# Fitting a nanobody to a helical face of an ATP synthase subunit

A helical surface that mixes oily and charged side chains poses a chemical problem. A binder has to cover the hydrocarbon without stranding the polar groups beside it, which give up water as the two proteins meet. Here that surface belongs to subunit F of a V-type ATP synthase from Bacillota, and the binder is a nanobody.

Target sequence: MKALVLSDNMDTLTGMRLAGIDGKIIHERSELISELNEIYQKKDIGLVIITESLAEKAKDEISLLKLKKGPPIIIEVPDRQGSRRPPDFLTRYIKESVGIKI

Starting nanobody: QVQLVESGGSLVQPGGSLRLSCAASGRTSDDYTMGWFRQAPGKEREFVAAISWDGSSANYADSAKGRFTLSRDNTKNTVYLQMNSLKPDDTAVYYCAAVYAVLPPDSPDEYDYWGQGTQVTVSS

Co-folded model of the target and the binder:
Amino acid sequence: MKALVLSDNMDTLTGMRLAGIDGKIIHERSELISELNEIYQKKDIGLVIITESLAEKAKDEISLLKLKKGPPIIIEVPDRQGSRRPPDFLTRYIKESVGIKI
Amino acid sequence: QVQLVESGGSLVQPGGSLRLSCAASGRTSDDYTMGWFRQAPGKEREFVAAISWDGSSANYADSAKGRFTLSRDNTKNTVYLQMNSLKPDDTAVYYCAAVYAVLPPDSPDEYDYWGQGTQVTVSS
Repeated sequence: MKALVLSDNMDTLTGMRLAGIDGKIIHERSELISELNEIYQKKDIGLVIITESLAEKAKDEISLLKLKKGPPIIIEVPDRQGSRRPPDFLTRYIKESVGIKI
Repeated sequence: QVQLVESGGSLVQPGGSLRLSCAASGRTSDDYTMGWFRQAPGKEREFVAAISWDGSSANYADSAKGRFTLSRDNTKNTVYLQMNSLKPDDTAVYYCAAVYAVLPPDSPDEYDYWGQGTQVTVSS
């Protein structure tokens, strides 16, 4: 299963890349809509991981996409916060919350 | 391939209403978004409104909000644009557009299929 991280935060993307998960930096709603449409058109991504602050820009659209069957699975994850979070926090969060090993 | 045919463009007085239709034929899919763009003389083509296949997601330009309403009849592969409270600034050629996308884009560069356009003229 191929995964992609979408976030407006470069630190999040860097941390996920260290865990072997590719990502794209996205700051604007129109960029997010375009990327989601490309993902659904190409159908080569099985898991889309979106940080909550970015997901808020297209909340209704993401909710609609989550109702659709088949790949990709879309999950929203917390933004990385605080000095106490280990470098692998997001990968552990995804494994524990969704049961998907990445 | 998808073919788009617009209809309903006319001359109308300010404050009036029009309903534009766009019928799609050819190969379609469940993820097909349809929408409307317009181009006034000397201006670039601008987004008006678009709606997803199942009608669950719609995107309206600020100039259209509150005055224009999209609807879709999938049994006829037709999208309708109800335009109310028309102003002279709404005068343009209106183009129907379509793309295989689950969420309605607002840029003409995102749309693959286009109709030939229908003229709307708002004049007293």

Every structure and outcome below comes from computer prediction of the interface, and none is measured. Positions run sequentially along each chain, without an antibody numbering scheme.

The site takes in two helical stretches of the target, R29 to Q41 and D60 to K68, which the nanobody meets with its CDR2 and CDR3 loops. All mutations are in the nanobody, and each variant is built on and compared with the reference, the best design so far.

## Variant 1

The mutations are S to Y at position 57 in CDR2, and A to L at 101 and V to Q at 102 in CDR3. S57 grazes the target's E61 and L64, A101 rests on N37, and V102 lies against Y40 while its backbone hydrogen-bonds to N37.

The set is predicted to be harmless but no improvement, so the starting design remains the reference. Y57 covers target D60, E61 and L64 and hydrogen-bonds to E61, L101 reaches Q41, and Q102 adds a hydrogen bond to K68. The new polar bonds may only repay the cost of displacing water.

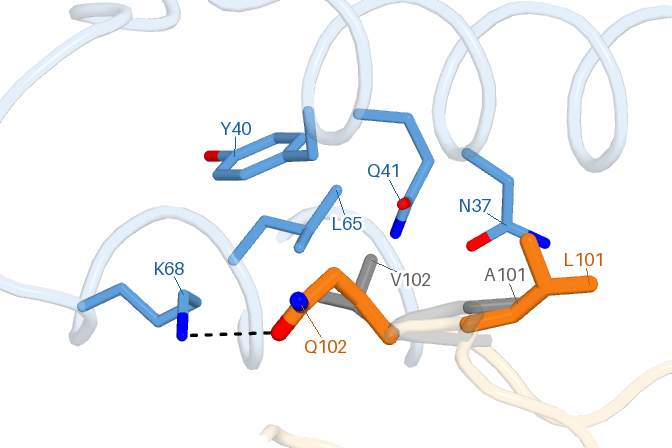
V to Q at 102 and A to L at 101 near target N37, Y40, Q41 and K68, with old side chains gray, new ones orange and target residues blue. Only one of the repeated predictions is pictured each time, with dashes for its possible hydrogen bonds; the text counts only contacts that most of the models share.

## Variant 2

The lone mutation is S to I at position 57, where serine only brushes the target's E61 and L64.

This variant outperforms in silico and becomes the reference. I57 sits firmly against both residues, probably burying the leucine and the hydrocarbon stem of the glutamate better than a small, polar serine can.

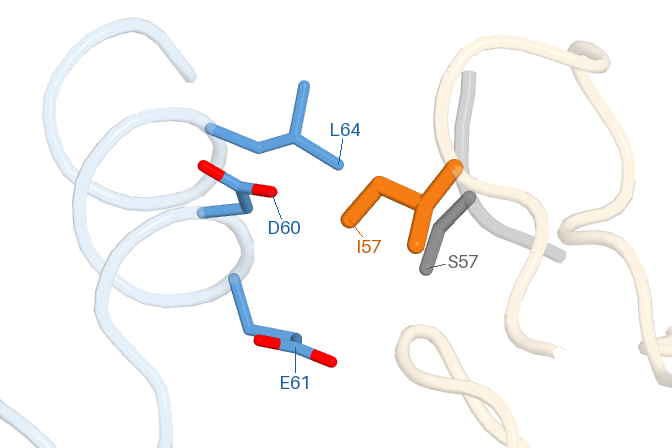
S to I at 57, beside target D60, E61 and L64.

## Variant 3

This variant pairs V to L at position 102 with E to L at 110. In the reference, V102 contacts the target's N37, Y40, L65 and K68, while CDR3's E110 skims S34.

The pair comes out behind in the prediction and is dropped. No reliable binding pose emerges. Leucine's shape may fit poorly at 102, or position 110 may need a polar group.

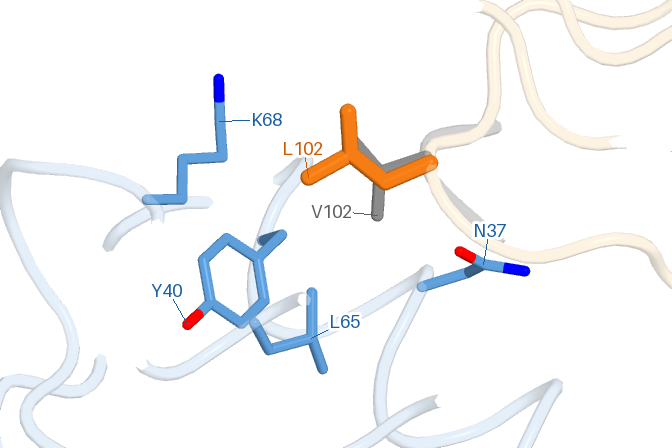
V to L at 102, with target N37, Y40, L65 and K68.

## Variant 4

CDR3 takes Y to K at position 100, A to P at 101, V to S at 102 and P to N at 105. Y100 leans on the target's Q41, A101 on N37 and V102 on Y40, L65 and K68. P105 grazes I33 and N37.

The combination is predicted to be very harmful, and the reference stands. The model finds no convincing pose. Adding one proline and removing another could reshape the loop, while serine offers little hydrophobic surface.

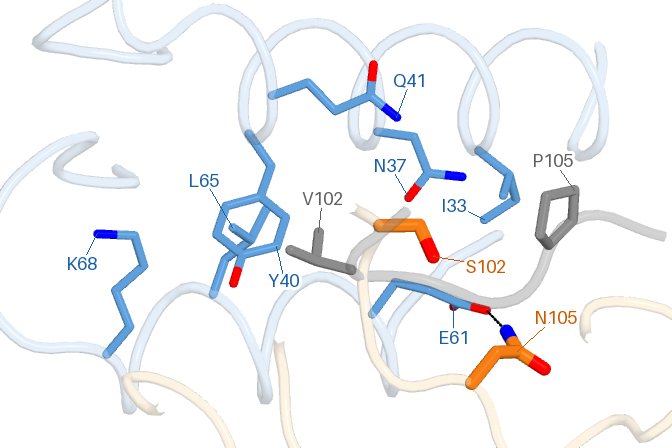
V to S at 102 and P to N at 105, near target I33, N37, Y40 and L65.

## Variant 5

Next come S to D at position 56 in CDR2 and L to F at 103 in CDR3. S56 lightly touches the target's L64. L103 nestles among I33, L36, E61 and L65, with a backbone hydrogen bond to N37.

The variant underperforms badly in silico and is discarded. Its placement is uncertain. A rigid ring may not fit leucine's niche, and aspartate brings negative charge toward an already acidic stretch.

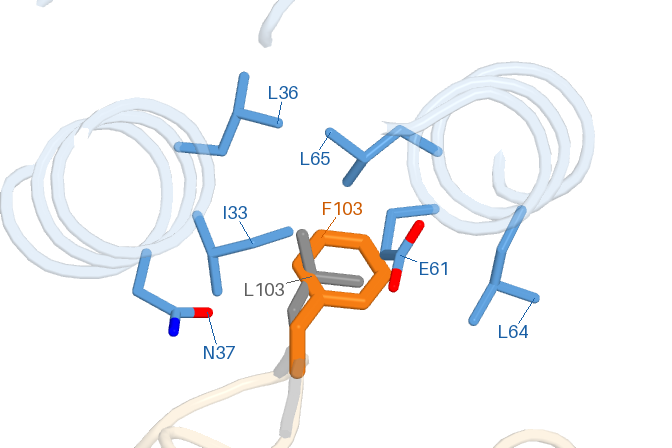
L to F at 103, among target I33, L36, E61 and L65.

## Variant 6

Here L to F at position 103 joins S to L at 56, Y to H at 100 and E to K at 110. Besides L103's niche, the affected contacts are Y100 on target Q41 and the faint ones of S56 with L64 and E110 with S34.

Binding is predicted to be weaker, so nothing carries forward. Again there is no dependable pose. Phenylalanine is the common thread, though the charge reversal at 110 could contribute.

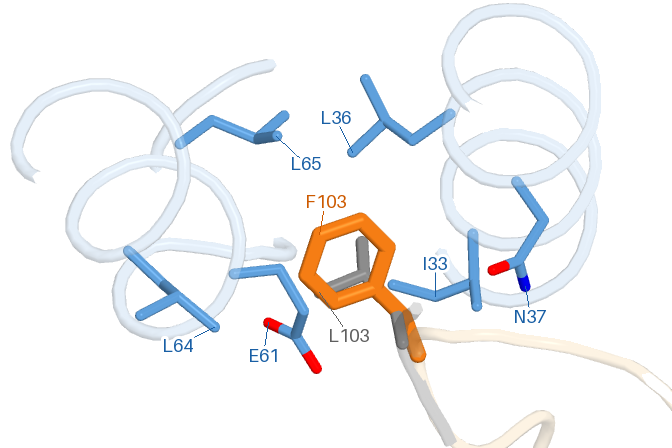
L to F at 103, with target I33, L36, N37 and L65.

## Variant 7

Now L to F at position 103 comes with S to N at 52. L103 bridges both target stretches, whereas CDR2's S52 has no lasting contact.

This pair also falls behind in the prediction and is set aside. The pose is unresolved. Since S52 contributes no steady contact, suspicion falls mainly on the phenylalanine.

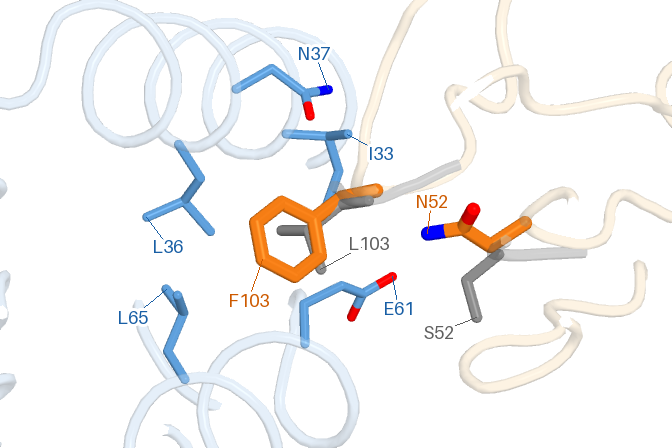
L to F at 103 and S to N at 52, with target I33, L36, E61 and L65.

## Variant 8

The mutations, all in CDR3, are Y to T at position 100, A to T at 101, L to M at 103 and D to I at 106. The old residues meet the target at Q41, N37, the niche around L36 and, marginally, S30, respectively.

Predicted binding is much weaker, and the reference is unchanged. No pose is trustworthy. Methionine is oily but longer and floppier than leucine, so shape may matter at 103, although any of these mutations could be responsible.

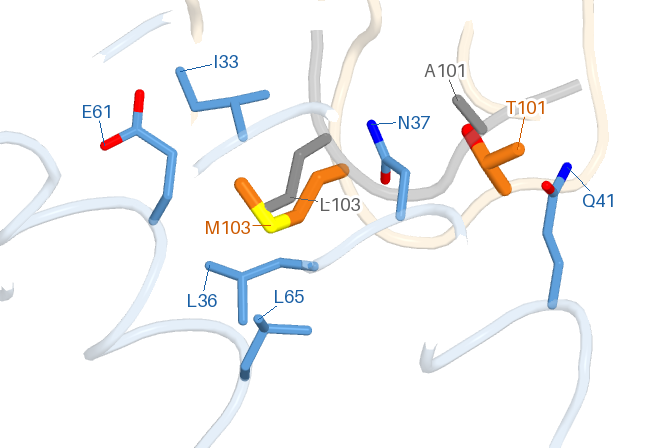
L to M at 103 and A to T at 101, near target I33, L36, N37 and Q41.

## Variant 9

This variant has A to R at position 101 and D to W at 106. A101 rests on the target's N37, and D106 just reaches S30.

It underperforms in silico and is not kept. Yet R101 forms a salt bridge with target E38 and a hydrogen bond to Q41, W106 lies on R29, and L103 settles against N37. The nanobody's V102 loses K68. Exposed polar bonds may be worth too little to offset that shift.

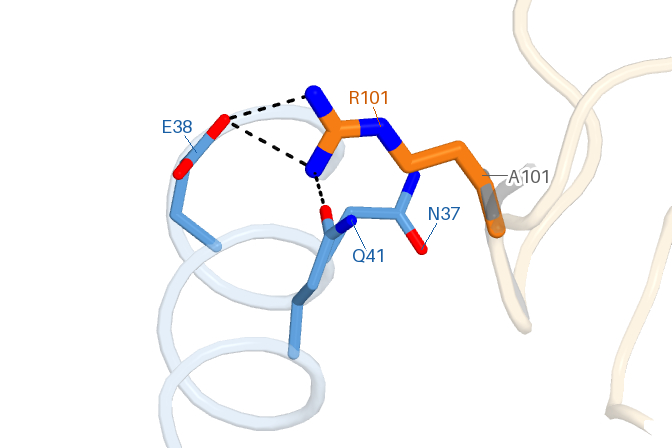
A to R at 101, beside target N37, E38 and Q41.

## Variant 10

The set is S to D at position 56, L to Y at 103, P to F at 105 and D to G at 106. L103 fills its niche, while the others skim the target: S56 at L64, P105 at I33 and N37, and D106 at S30.

The prediction puts it far behind, and it is dropped. With no credible pose, one can only suspect that tyrosine crowds the niche, or that losing proline and gaining glycine loosens the loop.

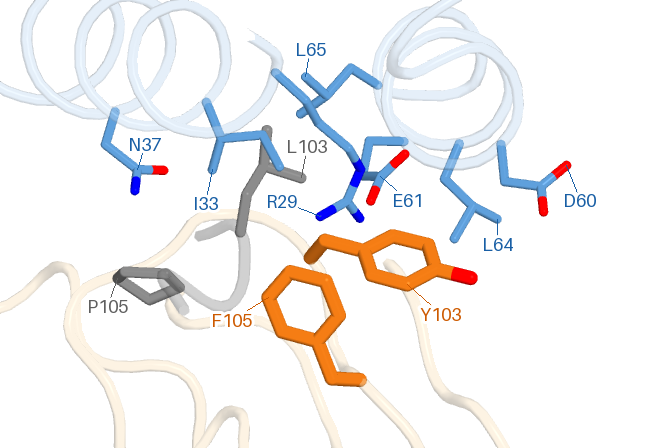
L to Y at 103 and P to F at 105, near target I33, N37, E61 and L65.

## Variant 11

The only mutation is V to I at position 102, which lies against the target's Y40, L65 and K68 and bonds to N37 through its backbone.

It is predicted to be harmless, without a gain, so valine stays. Isoleucine makes the same contacts, suggesting that its extra carbon fits but covers little new surface.

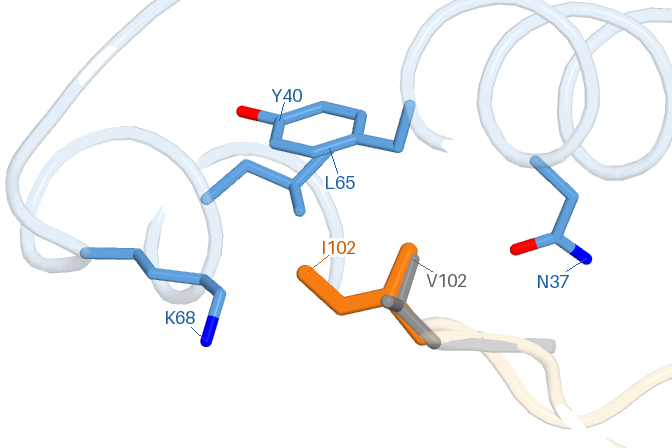
V to I at 102, with target N37, Y40, L65 and K68.

## Variant 12

V to I at position 102 returns with S to R at 56, D to E at 106 and S to G at 107. V102 sits on the target's Y40, L65 and K68, S56 brushes L64, D106 brushes S30, and S107 has no stable partner.

The result is a tie in silico, and the reference holds. R56 leans on target L64, I102 adds packing against N37, E106 grazes R29, and G107 stays clear. These changes may be too peripheral to matter.

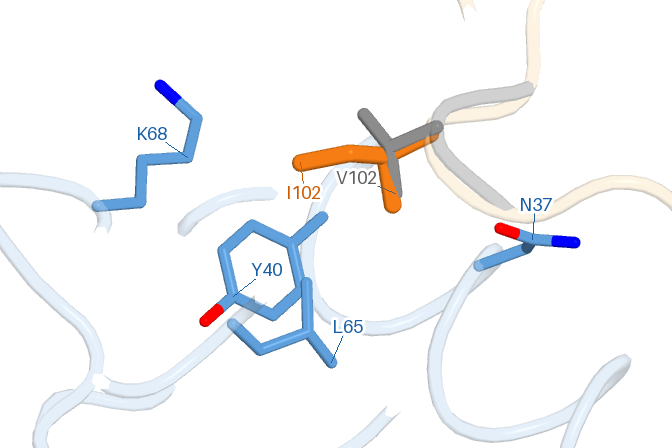
V to I at 102, amid target N37, Y40, L65 and K68.

## Variant 13

The mutations are I to E at position 57 and P to W at 104. I57 covers the target's E61 and L64, and CDR3's P104 barely meets I33.

The pair is predicted to be severely harmful and is discarded. No clear pose survives. Glutamate would face the target's acidic D60 and E61, and tryptophan replaces a proline that may brace the neighboring L103.

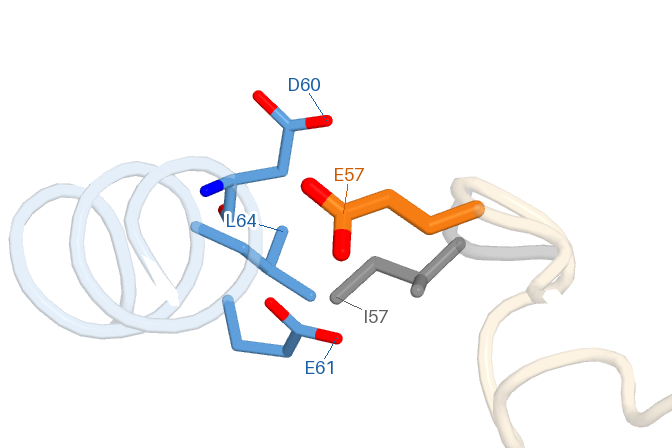
I to E at 57, overlaid on the earlier design's pose near target D60, E61 and L64.

## Variant 14

This one combines A to Y at position 101, V to I at 102 and D to S at 109. A101 touches the target's N37, V102 also meets Y40, L65 and K68, and CDR3's D109 has no steady contact.

It is predicted to bind more tightly and becomes the reference. Y101 spans target N37 and Q41, I102 keeps valine's contacts, S109 stays free, and I57 gains D60. Since isoleucine alone is neutral, the gain plausibly involves the ring's coverage or the charge removed at 109.

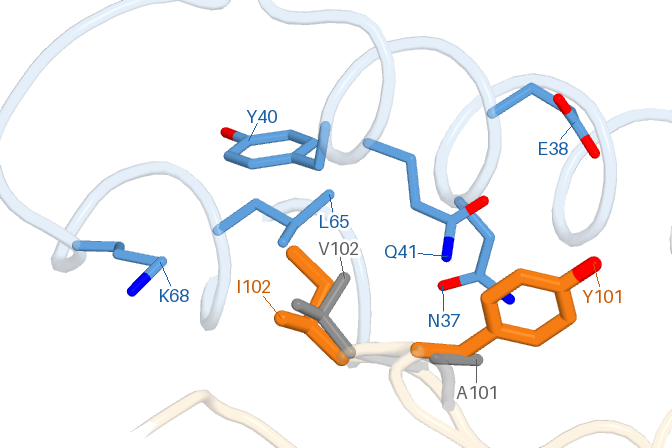
V to I at 102 and A to Y at 101, near target N37, Y40, Q41 and K68.

## Variant 15

Here the mutations are D to E at position 31 in CDR1 and S to N at 52. In the reference, D31 forms a salt bridge with the target's K68, and S52 grazes L64.

The pair comes out ahead in the prediction, and both mutations carry forward. E31 keeps the bridge, perhaps with a more comfortable reach, and N52 still only grazes L64. Elsewhere, the nanobody's N59 and D106 gain hydrogen bonds to target R29 and S30, respectively, while I57 loses D60. A small overall shift may explain the benefit.

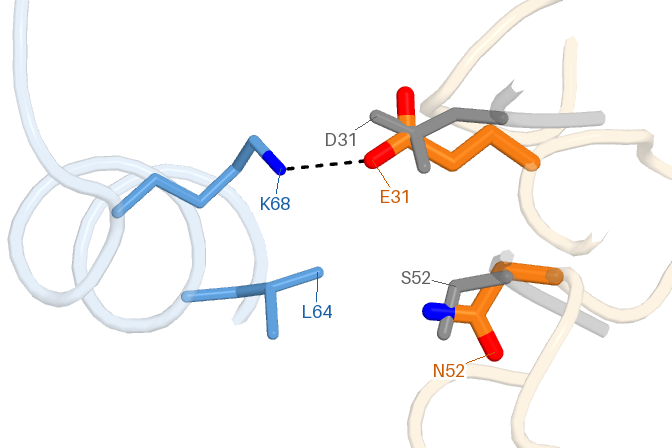
D to E at 31 and S to N at 52, with target L64 and K68.

## Variant 16

This variant makes I to F at position 57 and Y to D at 100. I57 sits on the target's E61 and L64, and Y100 now hydrogen-bonds to Q41 through its backbone.

It underperforms in silico, leaving the reference in place. F57 adds contact with target D60 and D100 keeps the backbone bond, but the hydrogen bonds to R29 and S30 disappear. The ring or the new charge may nudge the nanobody out of position.

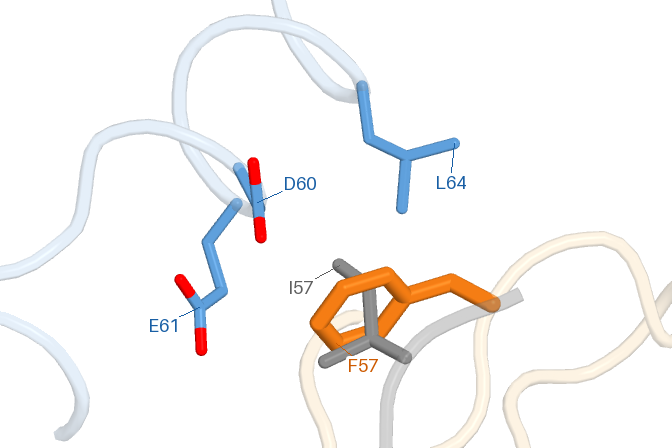
I to F at 57, beside target D60, E61 and L64.

## Variant 17

The mutations are Y to D at position 32, A to T at 58, Y to N at 100 and P to T at 105. Y32 in CDR1 and A58 in CDR2 have no lasting contacts. Y100's backbone bonds to the target's Q41, and P105 skims I33 and N37.

Together they are predicted to be helpful, making this the new reference. N100 preserves the backbone bond, T105 also brushes target S34, and D32 and T58 make no steady contact. The nanobody's W53 gains L64 and I57 regains D60, while N59 loses R29. The benefit looks indirect, and no single mutation can claim it.

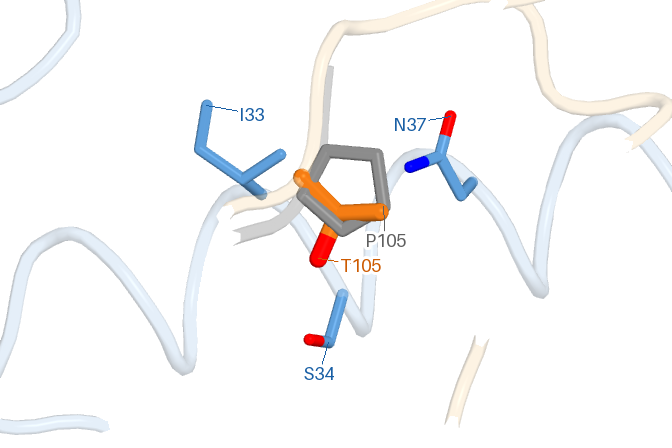
P to T at 105, near target I33, S34 and N37.

## Variant 18

The single mutation is Y to D at position 101, where the ring lies across the target's N37 and Q41.

The prediction is essentially unchanged, so tyrosine stays. D101 gives up Q41 but hydrogen-bonds to N37, and the nanobody's E110 closes against S34. A polar bond can apparently stand in for the ring's coverage.

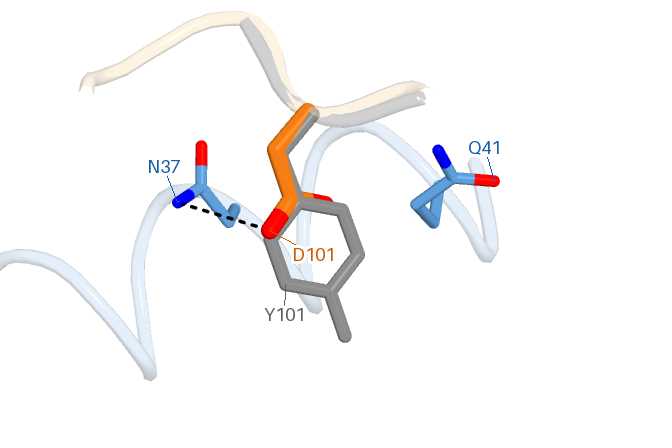
Y to D at 101, with target N37 and Q41.

## Variant 19

This variant carries E to M at position 31, I to L at 102 and L to N at 103. E31 pairs with the target's K68, I102 lies on Y40, L65 and K68, and L103 occupies the niche around L36.

It is predicted to bind far more weakly and is dropped. The model cannot place it with confidence. Methionine cannot form the salt bridge, and asparagine puts a polar amide in an oily niche, so there are several plausible causes.

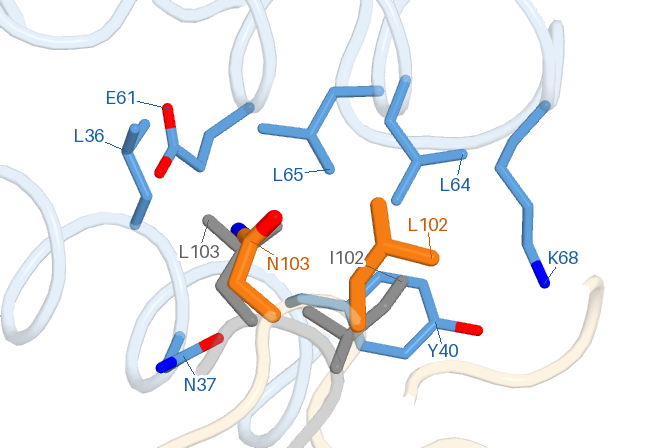
I to L at 102 and L to N at 103, near target L36, N37, Y40 and L65.

## What this target wants

The best design is variant 17, which comes out far ahead of the start in the prediction and has a confidently modelled interface.

Final nanobody: QVQLVESGGSLVQPGGSLRLSCAASGRTSDEDTMGWFRQAPGKEREFVAAINWDGSITNYADSAKGRFTLSRDNTKNTVYLQMNSLKPDDTAVYYCAAVNYILPTDSPSEYDYWGQGTQVTVSS

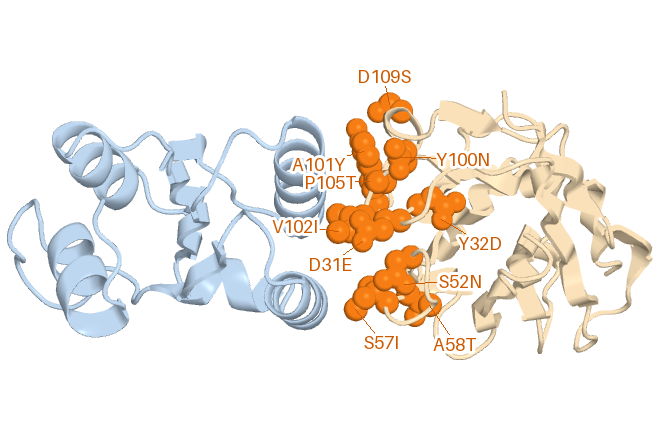
The final complex, with the target pale blue, the nanobody pale orange and side chains that differ from the start as orange spheres.

The predictions favor a hydrophobic core in CDR3, with nanobody positions 102 and 103 both hydrogen-bonding through the backbone to target N37. Position 103 favors leucine, set among the target's I33, L36, E61 and L65. Every variant replacing it loses its pose, though none changes it alone. Position 102 takes valine or isoleucine against target Y40 and L65, and tolerates glutamine in one combination.

In CDR2, isoleucine at 57 is the one individually demonstrated gain in the predictions, and it joins W53 in covering target L64. Around the rim, they favor an acidic residue at 31 for the target's K68, and polar partners at 106 and 110 for S30 and S34. Position 100 reaches target Q41 through its backbone, and 101 accepts either tyrosine or aspartate.

The choices to avoid, all inferred from combined mutations, are aromatic or polar residues at 103, leucine or serine at 102, and negative charge at 56 or 57 near the target's D60 and E61. Extra contacts at the rim do not reliably improve predicted binding, so keeping the core seated comes first.